User: Here are the two sequences.
Target, the ribonuclease P protein component from an unclassified Armatimonadota bacterium: MLPSASRLKHKSGFAAVYAKGRSCATDLVVVYASRNRTSITRIGFSVSRKVGRAVERNRTKRVLREAMRRMLAELAGGYDLVVIARPPAANASFSDIRASLRTLLRRSGVLKGGRDS
Starting binder, a 94-residue minibinder: HREDEEMIEKLKRLTREVVEKFEDREELSREEYDDIHLTFLDIRVLFTREREKLLREEGAEELLEELEKAHRVLEQAFYLLLQKFPQYGGDDEQ

Backbone model:
């Protein structure tokens, strides 16, 4: 489970990331990243309604949350992130989702050690 | 560079087309909003792929700058969609 301090919890936090952040995407997911003014990285999750009904969307959101939880120690501090599932994520393996997220986090410069191309 | 210039122009056109779907609308159905939202996600994939391509090319700095300006326009448009139709807003954690 993602720690409470690492969760982006409010609509205003999501709105700020969308207004100021940069996005990148794979076929499965989109990541927004915006610098914040703290040392803590916070992560919010959203699922495209085209993924399916509420049960399927909630399941997909839990998969995203678990994938990011497992990478939390690898993230640099000081970012607000929003992770969005695109419709293909509903049927993707956990491994493929995790690989997509790692790729996007690297490209966004959010992984410790900076960006690899 | 010619293919990259054409792709950047295509991305600008796709951005204008998605904006046209909602900018003069007073209302959207849930389905219309979801379709427009997904279109933004689709365009982001194309921006990301082109950025990766240009980052691997020598001498592409001017094209990268142009692409980033176009991408900011897309994201400003997305923010306007969210502001104009806040009743549909993205899913927050519940």
């Amino acid at each position: 489970m993602l720690p409470s301090a690492s969760r982006l919890k409010h609509k205003s936090g999501f709105a700020a990331v969308y207004a100021k952040g940069r996005s990148c995407a794979t076929d499965l997911v989109v990541v927004y990243a915006s610098r914040n003014r703290t040392s803590i990285t916070r992560i919010g999750f959203s699922v495209s309604r085209k993924v399916g009904r509420a049960v399927e969307r909630n399941r997909t959101k839990r998969v995203l949350r678990e994938a990011m939880r497992r990478m939390l120690a690898e993230l640099a501090g000081g970012y607000d992130l929003v992770v969005i599932a695109r419709p293909p994520a509903a049927n993707a393996s956990f491994s493929d989702i995790r690989a997509s997220l790692r790729t996007l986090l690297r490209r966004s410069g959010v992984l410790k050690g900076g960006r690899d191309s | 560079h010619r293919e990259d210039e054409e792709m950047i122009e295509k991305l600008k056109r796709l951005t204008r087309e998605v904006v046209e779907k909602f900018e003069d609308r007073e209302e959207l159905s849930r389905e219309e909003y979801d379709d427009i939202h997904l279109t933004f996600l689709d365009i982001r994939v194309l921006f990301t792929r082109e950025r990766e391509k240009l980052l691997r090319e020598e001498g592409a700095e001017e094209l990268l700058e142009e692409l980033e300006k176009a991408h900011r326009v897309l994201e400003q448009a997305f923010y306007l969609l969210l502001q104009k139709f806040p009743q549909y807003g993205g899913d927050d954690e519940q």
Which part of the target does the binder cover?

Model: It covers a face rich in positive charge, with R22, R49, K50, R86 and R107 around a less polar middle formed by Y18, A19, A25, V30, Y32 and I84. The target is the protein partner of the RNA enzyme that trims precursor tRNAs. The binder lays its second and third helices across this face. On the second helix, L38 and L41 supply nonpolar contact, T48 sits by C24 and A25, and D34, D42 and E52 form salt bridges with R49, R86 and R107. On the third, F78, Y79 and L82 meet Y18, A19 and Y32. A short C-terminal tail follows. Structures and binding effects alike are computed, the latter from a model's score of the interface; nothing here is measured.

User: Start with L38I. What does it change?

Model: L38, on the second helix, packs against the target's K50 and P87. The variant is predicted to bind far worse than the current lead, which for now is the starting design. The model cannot place it reliably, so its new contacts can't be read. Isoleucine is as nonpolar as leucine, so the difference in side-chain shape is the likelier problem.

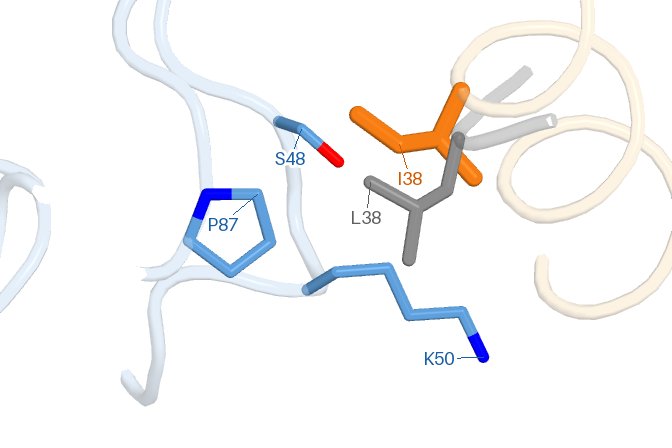
L38I on the binder, with the old side chain in gray, the new one in orange and target residues S48, K50 and P87 in blue. In every panel, a dashed line is a polar contact in that particular model; a bond that most other predictions lack is treated as absent in the text.

User: And R30Y+F78M?

Model: R30 lies along the target's R49 despite the like charges, while F78, on the third helix, packs on Y18 and Y32. This variant scores far below the current lead, and its position on the target is too uncertain to interpret. Methionine gives up an aromatic ring that sat beside two tyrosines, which may contribute, but the pair can't be separated.

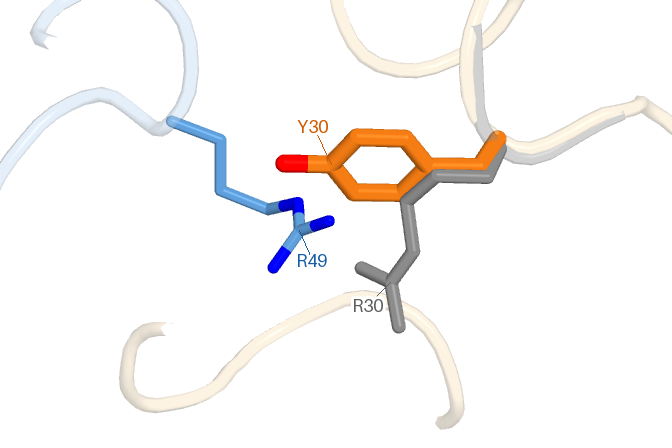
R30Y laid onto the earlier design's pose, beside target residue R49.

User: What about D35N+E68D?

Model: Both positions carry acids that form salt bridges, D35 with the target's K50 and E68 with R22. The variant is predicted to bind better, so both substitutions are carried forward in the new current lead. N35 now hydrogen-bonds to K50, and D68 has no lasting contact with the target. On paper that is a loss of charge pairing, so the contacts don't explain the gain, nor do they show which substitution matters.

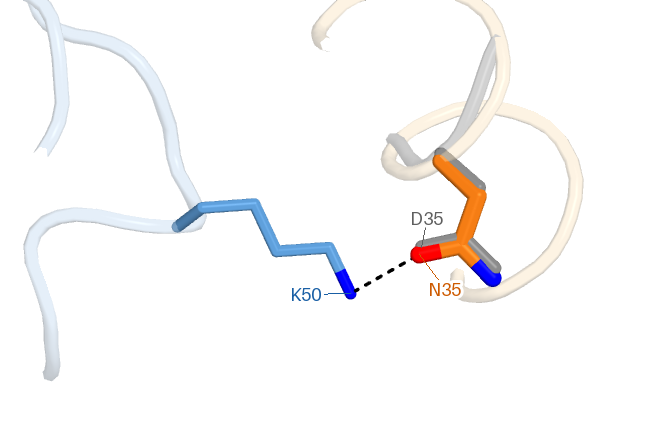
D35N on the binder's second helix, beside target residue K50.

User: On that lead, how does L41F+E93D do?

Model: L41 packs on the target's I84 and R86, and E93, in the tail, rests on F14. Predicted affinity is much lower than the current lead's, and no trustworthy placement comes out. Phenylalanine is bulkier than leucine and may not fit beside I84, although E93D could share the blame.

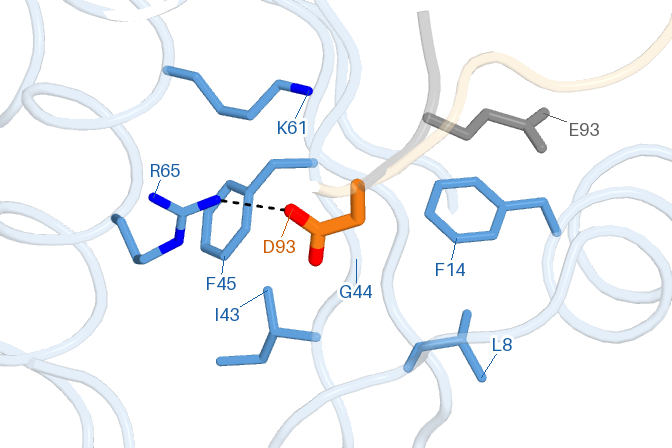
E93D in the binder's tail, with target residues L8, F14, I43, G44, F45, K61 and R65.

User: Next, T48F+E93Y.

Model: T48 touches the target's C24 and A25, and its side chain hydrogen-bonds to the backbone of A25. E93 still rests on F14. By the score, the variant is far inferior to the current lead, and the model leaves its pose unsettled. Phenylalanine is larger than threonine and can't make that side-chain hydrogen bond, a plausible cause, though E93Y changes at the same time.

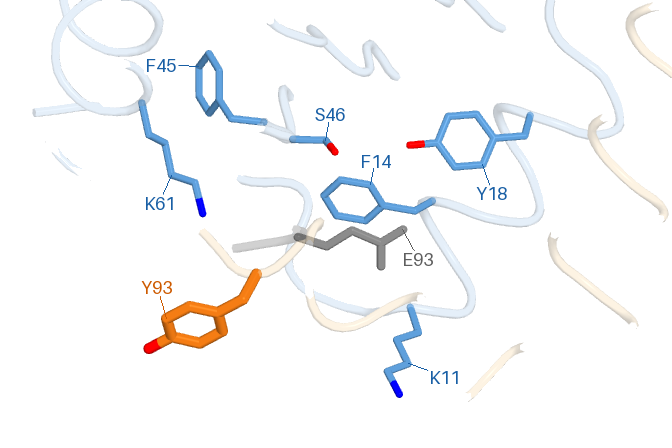
E93Y in the binder's tail, with target residues K11, F14, Y18, F45, S46 and K61.

User: What does E31V+L41I do?

Model: E31 has only a marginal contact with the target's K50, whereas L41 packs on I84 and R86. The variant is predicted to impair binding severely, again without a pose that can be relied on. Valine removes a negative charge near a lysine, and isoleucine changes the shape of the side chain at 41; either could matter, and this pairing can't say which.

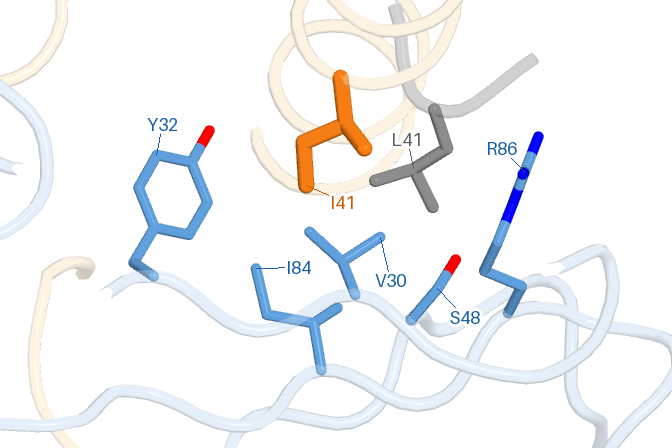
L41I on the binder's second helix, with target residues V30, Y32, S48, I84 and R86.

User: And L41M+D92L?

Model: Here L41 has its usual neighbors, I84 and R86, and D92, in the tail, only grazes the target around F45 to R49 and K61. The variant scores far below the current lead, this time with readable contacts. M41 packs on V30 and R86 but no longer on I84, and L92 packs on K11 and F14. Elsewhere, L38 loses K50 and V45 loses R86. The new tail contacts evidently don't make up for what is lost along the second helix.

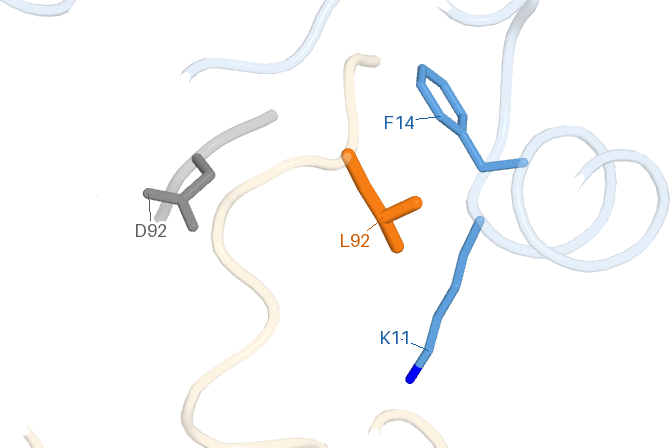
D92L with the old binder laid onto the new pose, beside target residues K11 and F14.

User: Now two tail substitutions together, D92Y+E93M.

Model: D92 makes only slight contact, and E93 packs on the target's F14. The variant is superior by the score and becomes the current lead, now carrying D35N, E68D, D92Y and E93M. Y92 packs on S48, its side chain hydrogen-bonds to the backbone of R49, and its own backbone hydrogen-bonds to Y18. M93 packs on K11, F14, A15 and Y18, while Q94 loses a backbone hydrogen bond with F45. Two acids give way to larger, less polar surfaces, which probably suits the aromatic F14 and Y18, but the two effects aren't separated.

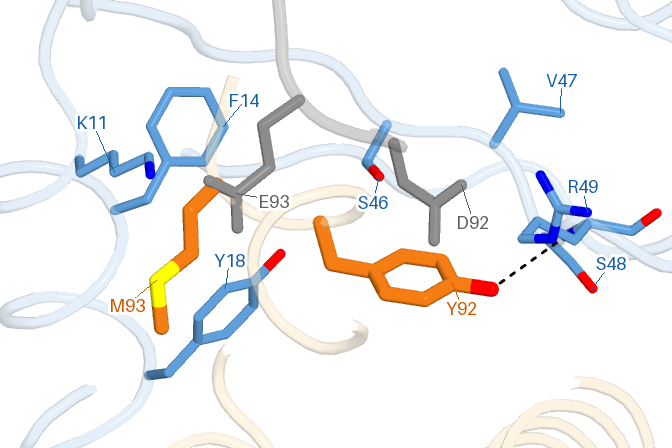
D92Y and E93M in the binder's tail, with target residues K11, F14, Y18, S46, V47, S48 and R49.

User: With that as the lead, what happens with L41Y+D91V?

Model: L41 packs on the target's I84 and R86, and the backbone of D91 hydrogen-bonds to S46. Predicted affinity falls far below the current lead's, and the complex can't be modelled with confidence. Tyrosine brings extra bulk and a polar hydroxyl to a spot where leucine meets I84, a possible reason, but D91V may also contribute.

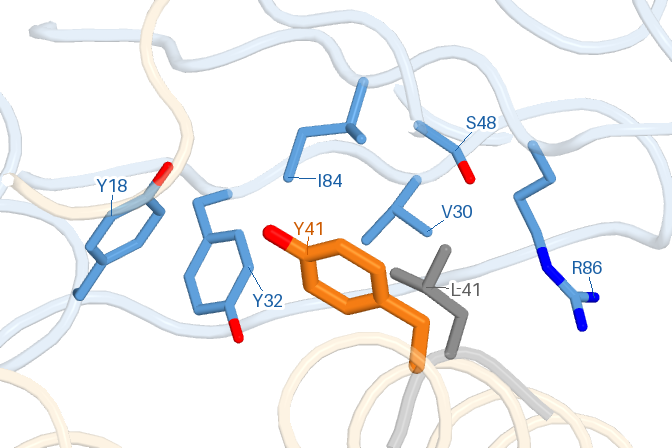
L41Y on the binder's second helix, with target residues Y18, V30, Y32, S48, I84 and R86.

User: Try R30Q by itself.

Model: R30 packs on the target's R49, with two positive charges close together. The variant is predicted to bind far worse than the current lead, and its pose is poorly defined. Removing a like charge might be expected to help, so the known contacts don't explain this result.

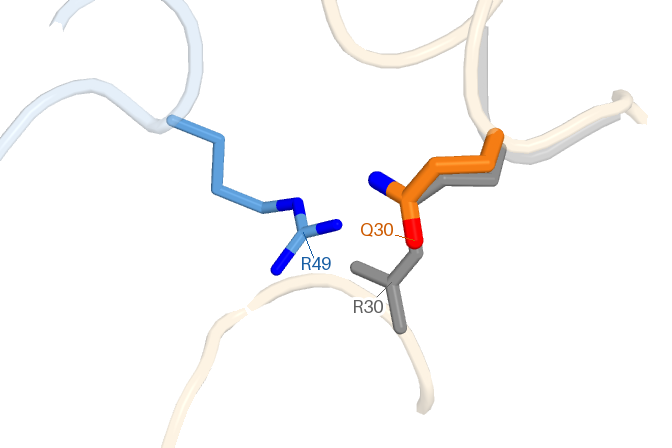
R30Q laid onto the earlier design's pose, beside target residue R49.

User: And H37F?

Model: H37 has no lasting contact with the target. The substitution is predicted to impair binding badly, even though F37 now packs on I84. A nonpolar contact gained alongside a large loss is a puzzle the contacts don't solve.

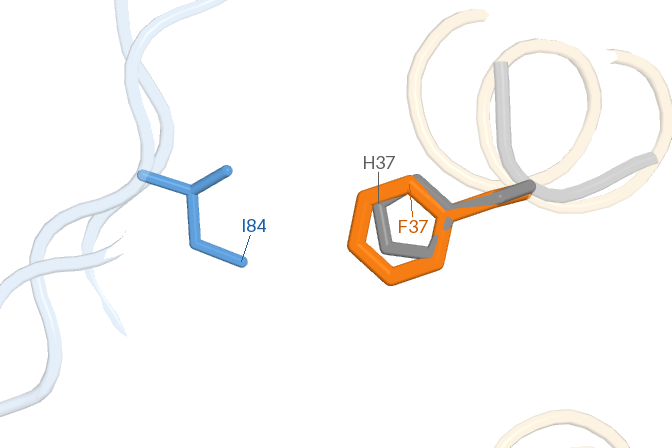
H37F on the binder's second helix, beside target residue I84.

User: What about L41D+Y92W?

Model: L41 packs on I84 and R86; Y92 packs on S48 and hydrogen-bonds to the backbone of R49. The variant scores below the current lead, though not as far below as many others. D41 touches V30 and R86 but loses I84. W92 packs on S48 and I84, and its backbone hydrogen-bonds to Y18 and S46, but the side-chain bond to R49 is gone. V45 moves from R86 to A25 and T26. A charged aspartate is a poor match for nonpolar V30, a likely part of the cost, though Y92W isn't cleared.

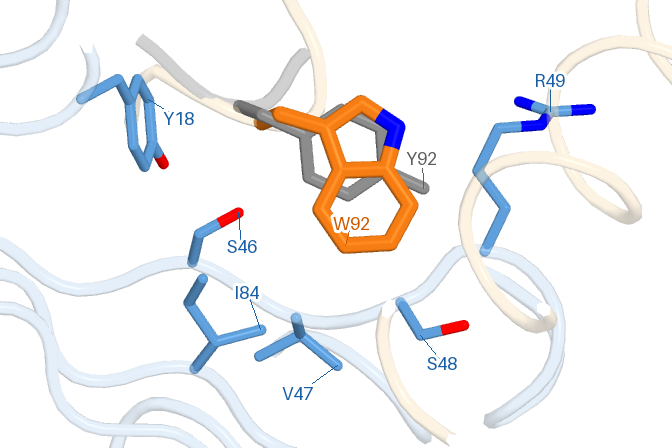
Y92W in the binder's tail, with target residues Y18, S46, V47, S48, R49 and I84.

User: T48S looks small. Does it matter?

Model: T48 packs on C24 and A25 and hydrogen-bonds to the backbone of A25. The variant is predicted to bind worse than the current lead. S48 keeps the hydrogen bond and the contact with A25 but loses C24. Further off, R49 of the binder loses its salt bridge with the target's D27, and F78 loses Y32. Serine lacks threonine's methyl group, so the missing nonpolar contact is a reasonable suspect.

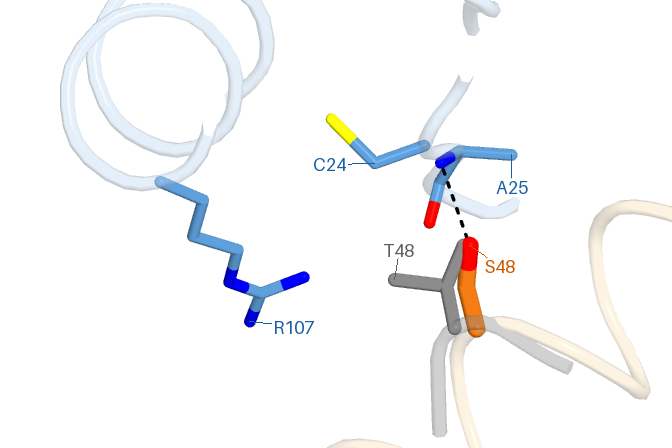
T48S on the binder's second helix, with target residues C24, A25 and R107.

User: How about R30Q+L41Y?

Model: R30 lies along the target's R49, and L41 packs on I84 and R86. The variant is far inferior to the current lead by the score, with no dependable placement to examine. R30Q alone already has a large predicted cost, so this pair says little about tyrosine at 41.

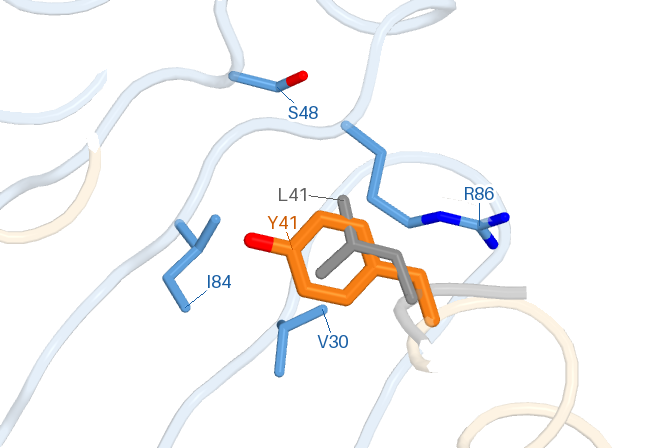
L41Y on the binder's second helix, with target residues V30, S48, I84 and R86.

User: And R44A?

Model: R44 packs on the target's Y32 and hydrogen-bonds to it. Even so, the variant is predicted to improve binding, and R44A joins the current lead. A44 itself makes only a glancing contact with A25. Around it, L41 now also reaches V30, V45 reaches A25, and R72 packs on R22, while E75 loses its hydrogen bond to Y32 and Y92 its backbone bond to Y18. The smaller side chain may let its nonpolar neighbors settle closer to the target.

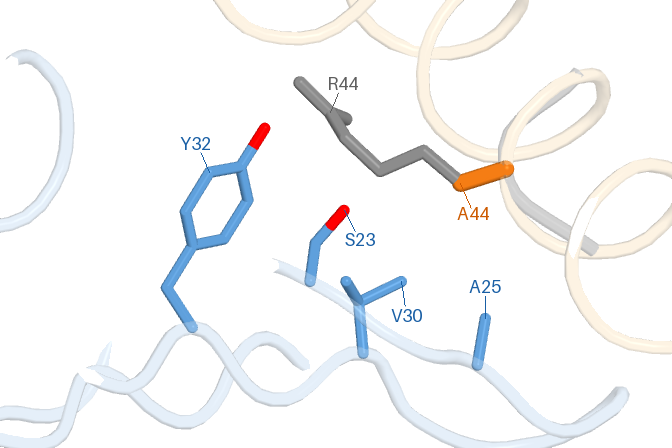
R44A on the binder's second helix, with target residues S23, A25, V30 and Y32.

User: From there, D34N+M93K?

Model: D34 packs on the target's R49 and forms a salt bridge with it, and M93 packs on K11 and F14. The score is about level with the current lead's, so neither substitution is carried forward. N34 still packs on R49 without the salt bridge. K93 leaves K11 and F14, and its backbone hydrogen-bonds to K61. Y92 takes over the packing on K11 and F14, which may offset the losses.

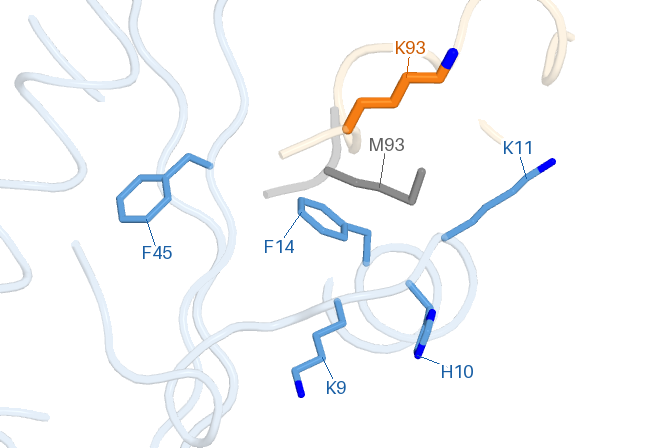
M93K in the binder's tail, with target residues K9, H10, K11, F14 and F45.

User: What if position 35 goes back, as N35D+R49K?

Model: N35 hydrogen-bonds to the target's K50, and the binder's R49 is only marginally in touch with D27. Predicted affinity is essentially unchanged, and the current lead stays as it is. D35 regains a salt bridge with K50, and K49 forms one with D27. Neither seems to add much, perhaps because charge pairs at an exposed edge often contribute little.

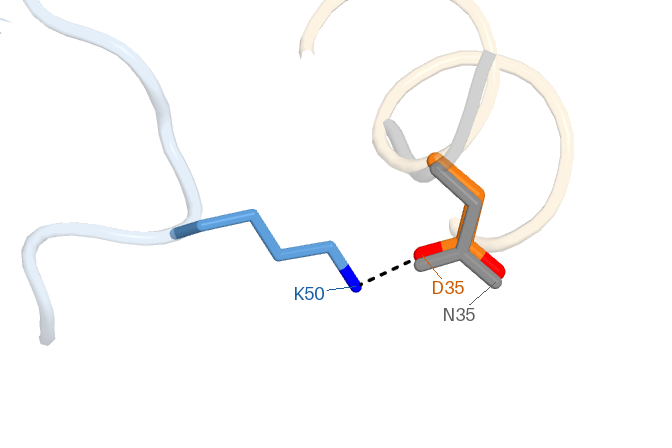
N35D on the binder's second helix, beside target residue K50.

User: Which design comes out on top, then?

Model: The best is the starting binder with D35N, E68D, R44A, D92Y and E93M, and it is predicted to bind far better than the start.
Final binder: HREDEEMIEKLKRLTREVVEKFEDREELSREEYDNIHLTFLDIAVLFTREREKLLREEGAEELLEELDKAHRVLEQAFYLLLQKFPQYGGDYMQ

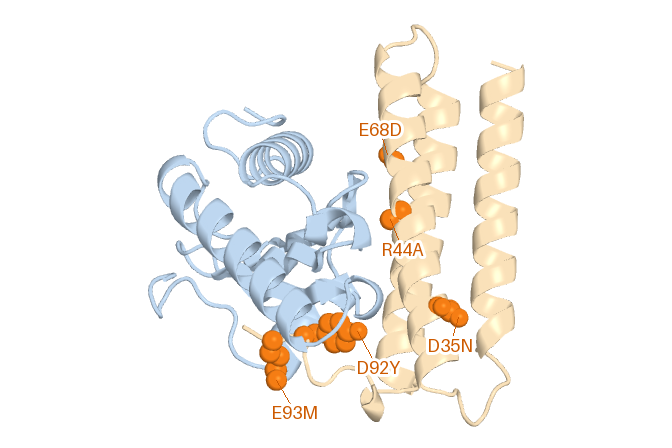
The whole final complex, with the target in pale blue, the binder in pale orange and the side chains that differ from the start as orange spheres.

User: So what does this target want from a binder?

Model: The predictions favor a second helix with a precise nonpolar stripe. L38 belongs against K50 and P87, since even isoleucine alone is costly there. Leucine is also favored at 41, against V30, I84 and R86: phenylalanine, isoleucine, methionine, tyrosine and aspartate all score lower, though each came with another substitution. Position 48 suits threonine, which combines a small nonpolar contact with a hydrogen bond to the backbone of A25; serine alone does worse, and phenylalanine fails in a pair.

Position 44 favors a small side chain, as alanine outscores arginine. Keeping R30 and H37 is also favored, although the contacts don't say why. On the third helix, F78, Y79 and L82 form an aromatic and nonpolar patch against Y18 and its neighbors; only F78 was varied, and only in a pair.

Acids suit the basic rim, where D34, D42 and E52 face R49, R86 and R107. The last two were never varied, and the score holds when D34 becomes asparagine alongside M93K, so not every salt bridge looks essential. Position 35 seems to accept either aspartate or asparagine. In the tail, tyrosine at 92 with methionine at 93 is favored over the original acids, as a pair, and lysine at 93 may also be tolerated.

What to avoid is reshaping the leucines, adding bulk at 48, or judging a substitution by its new contacts alone: H37F gains one and is still predicted to bind far worse.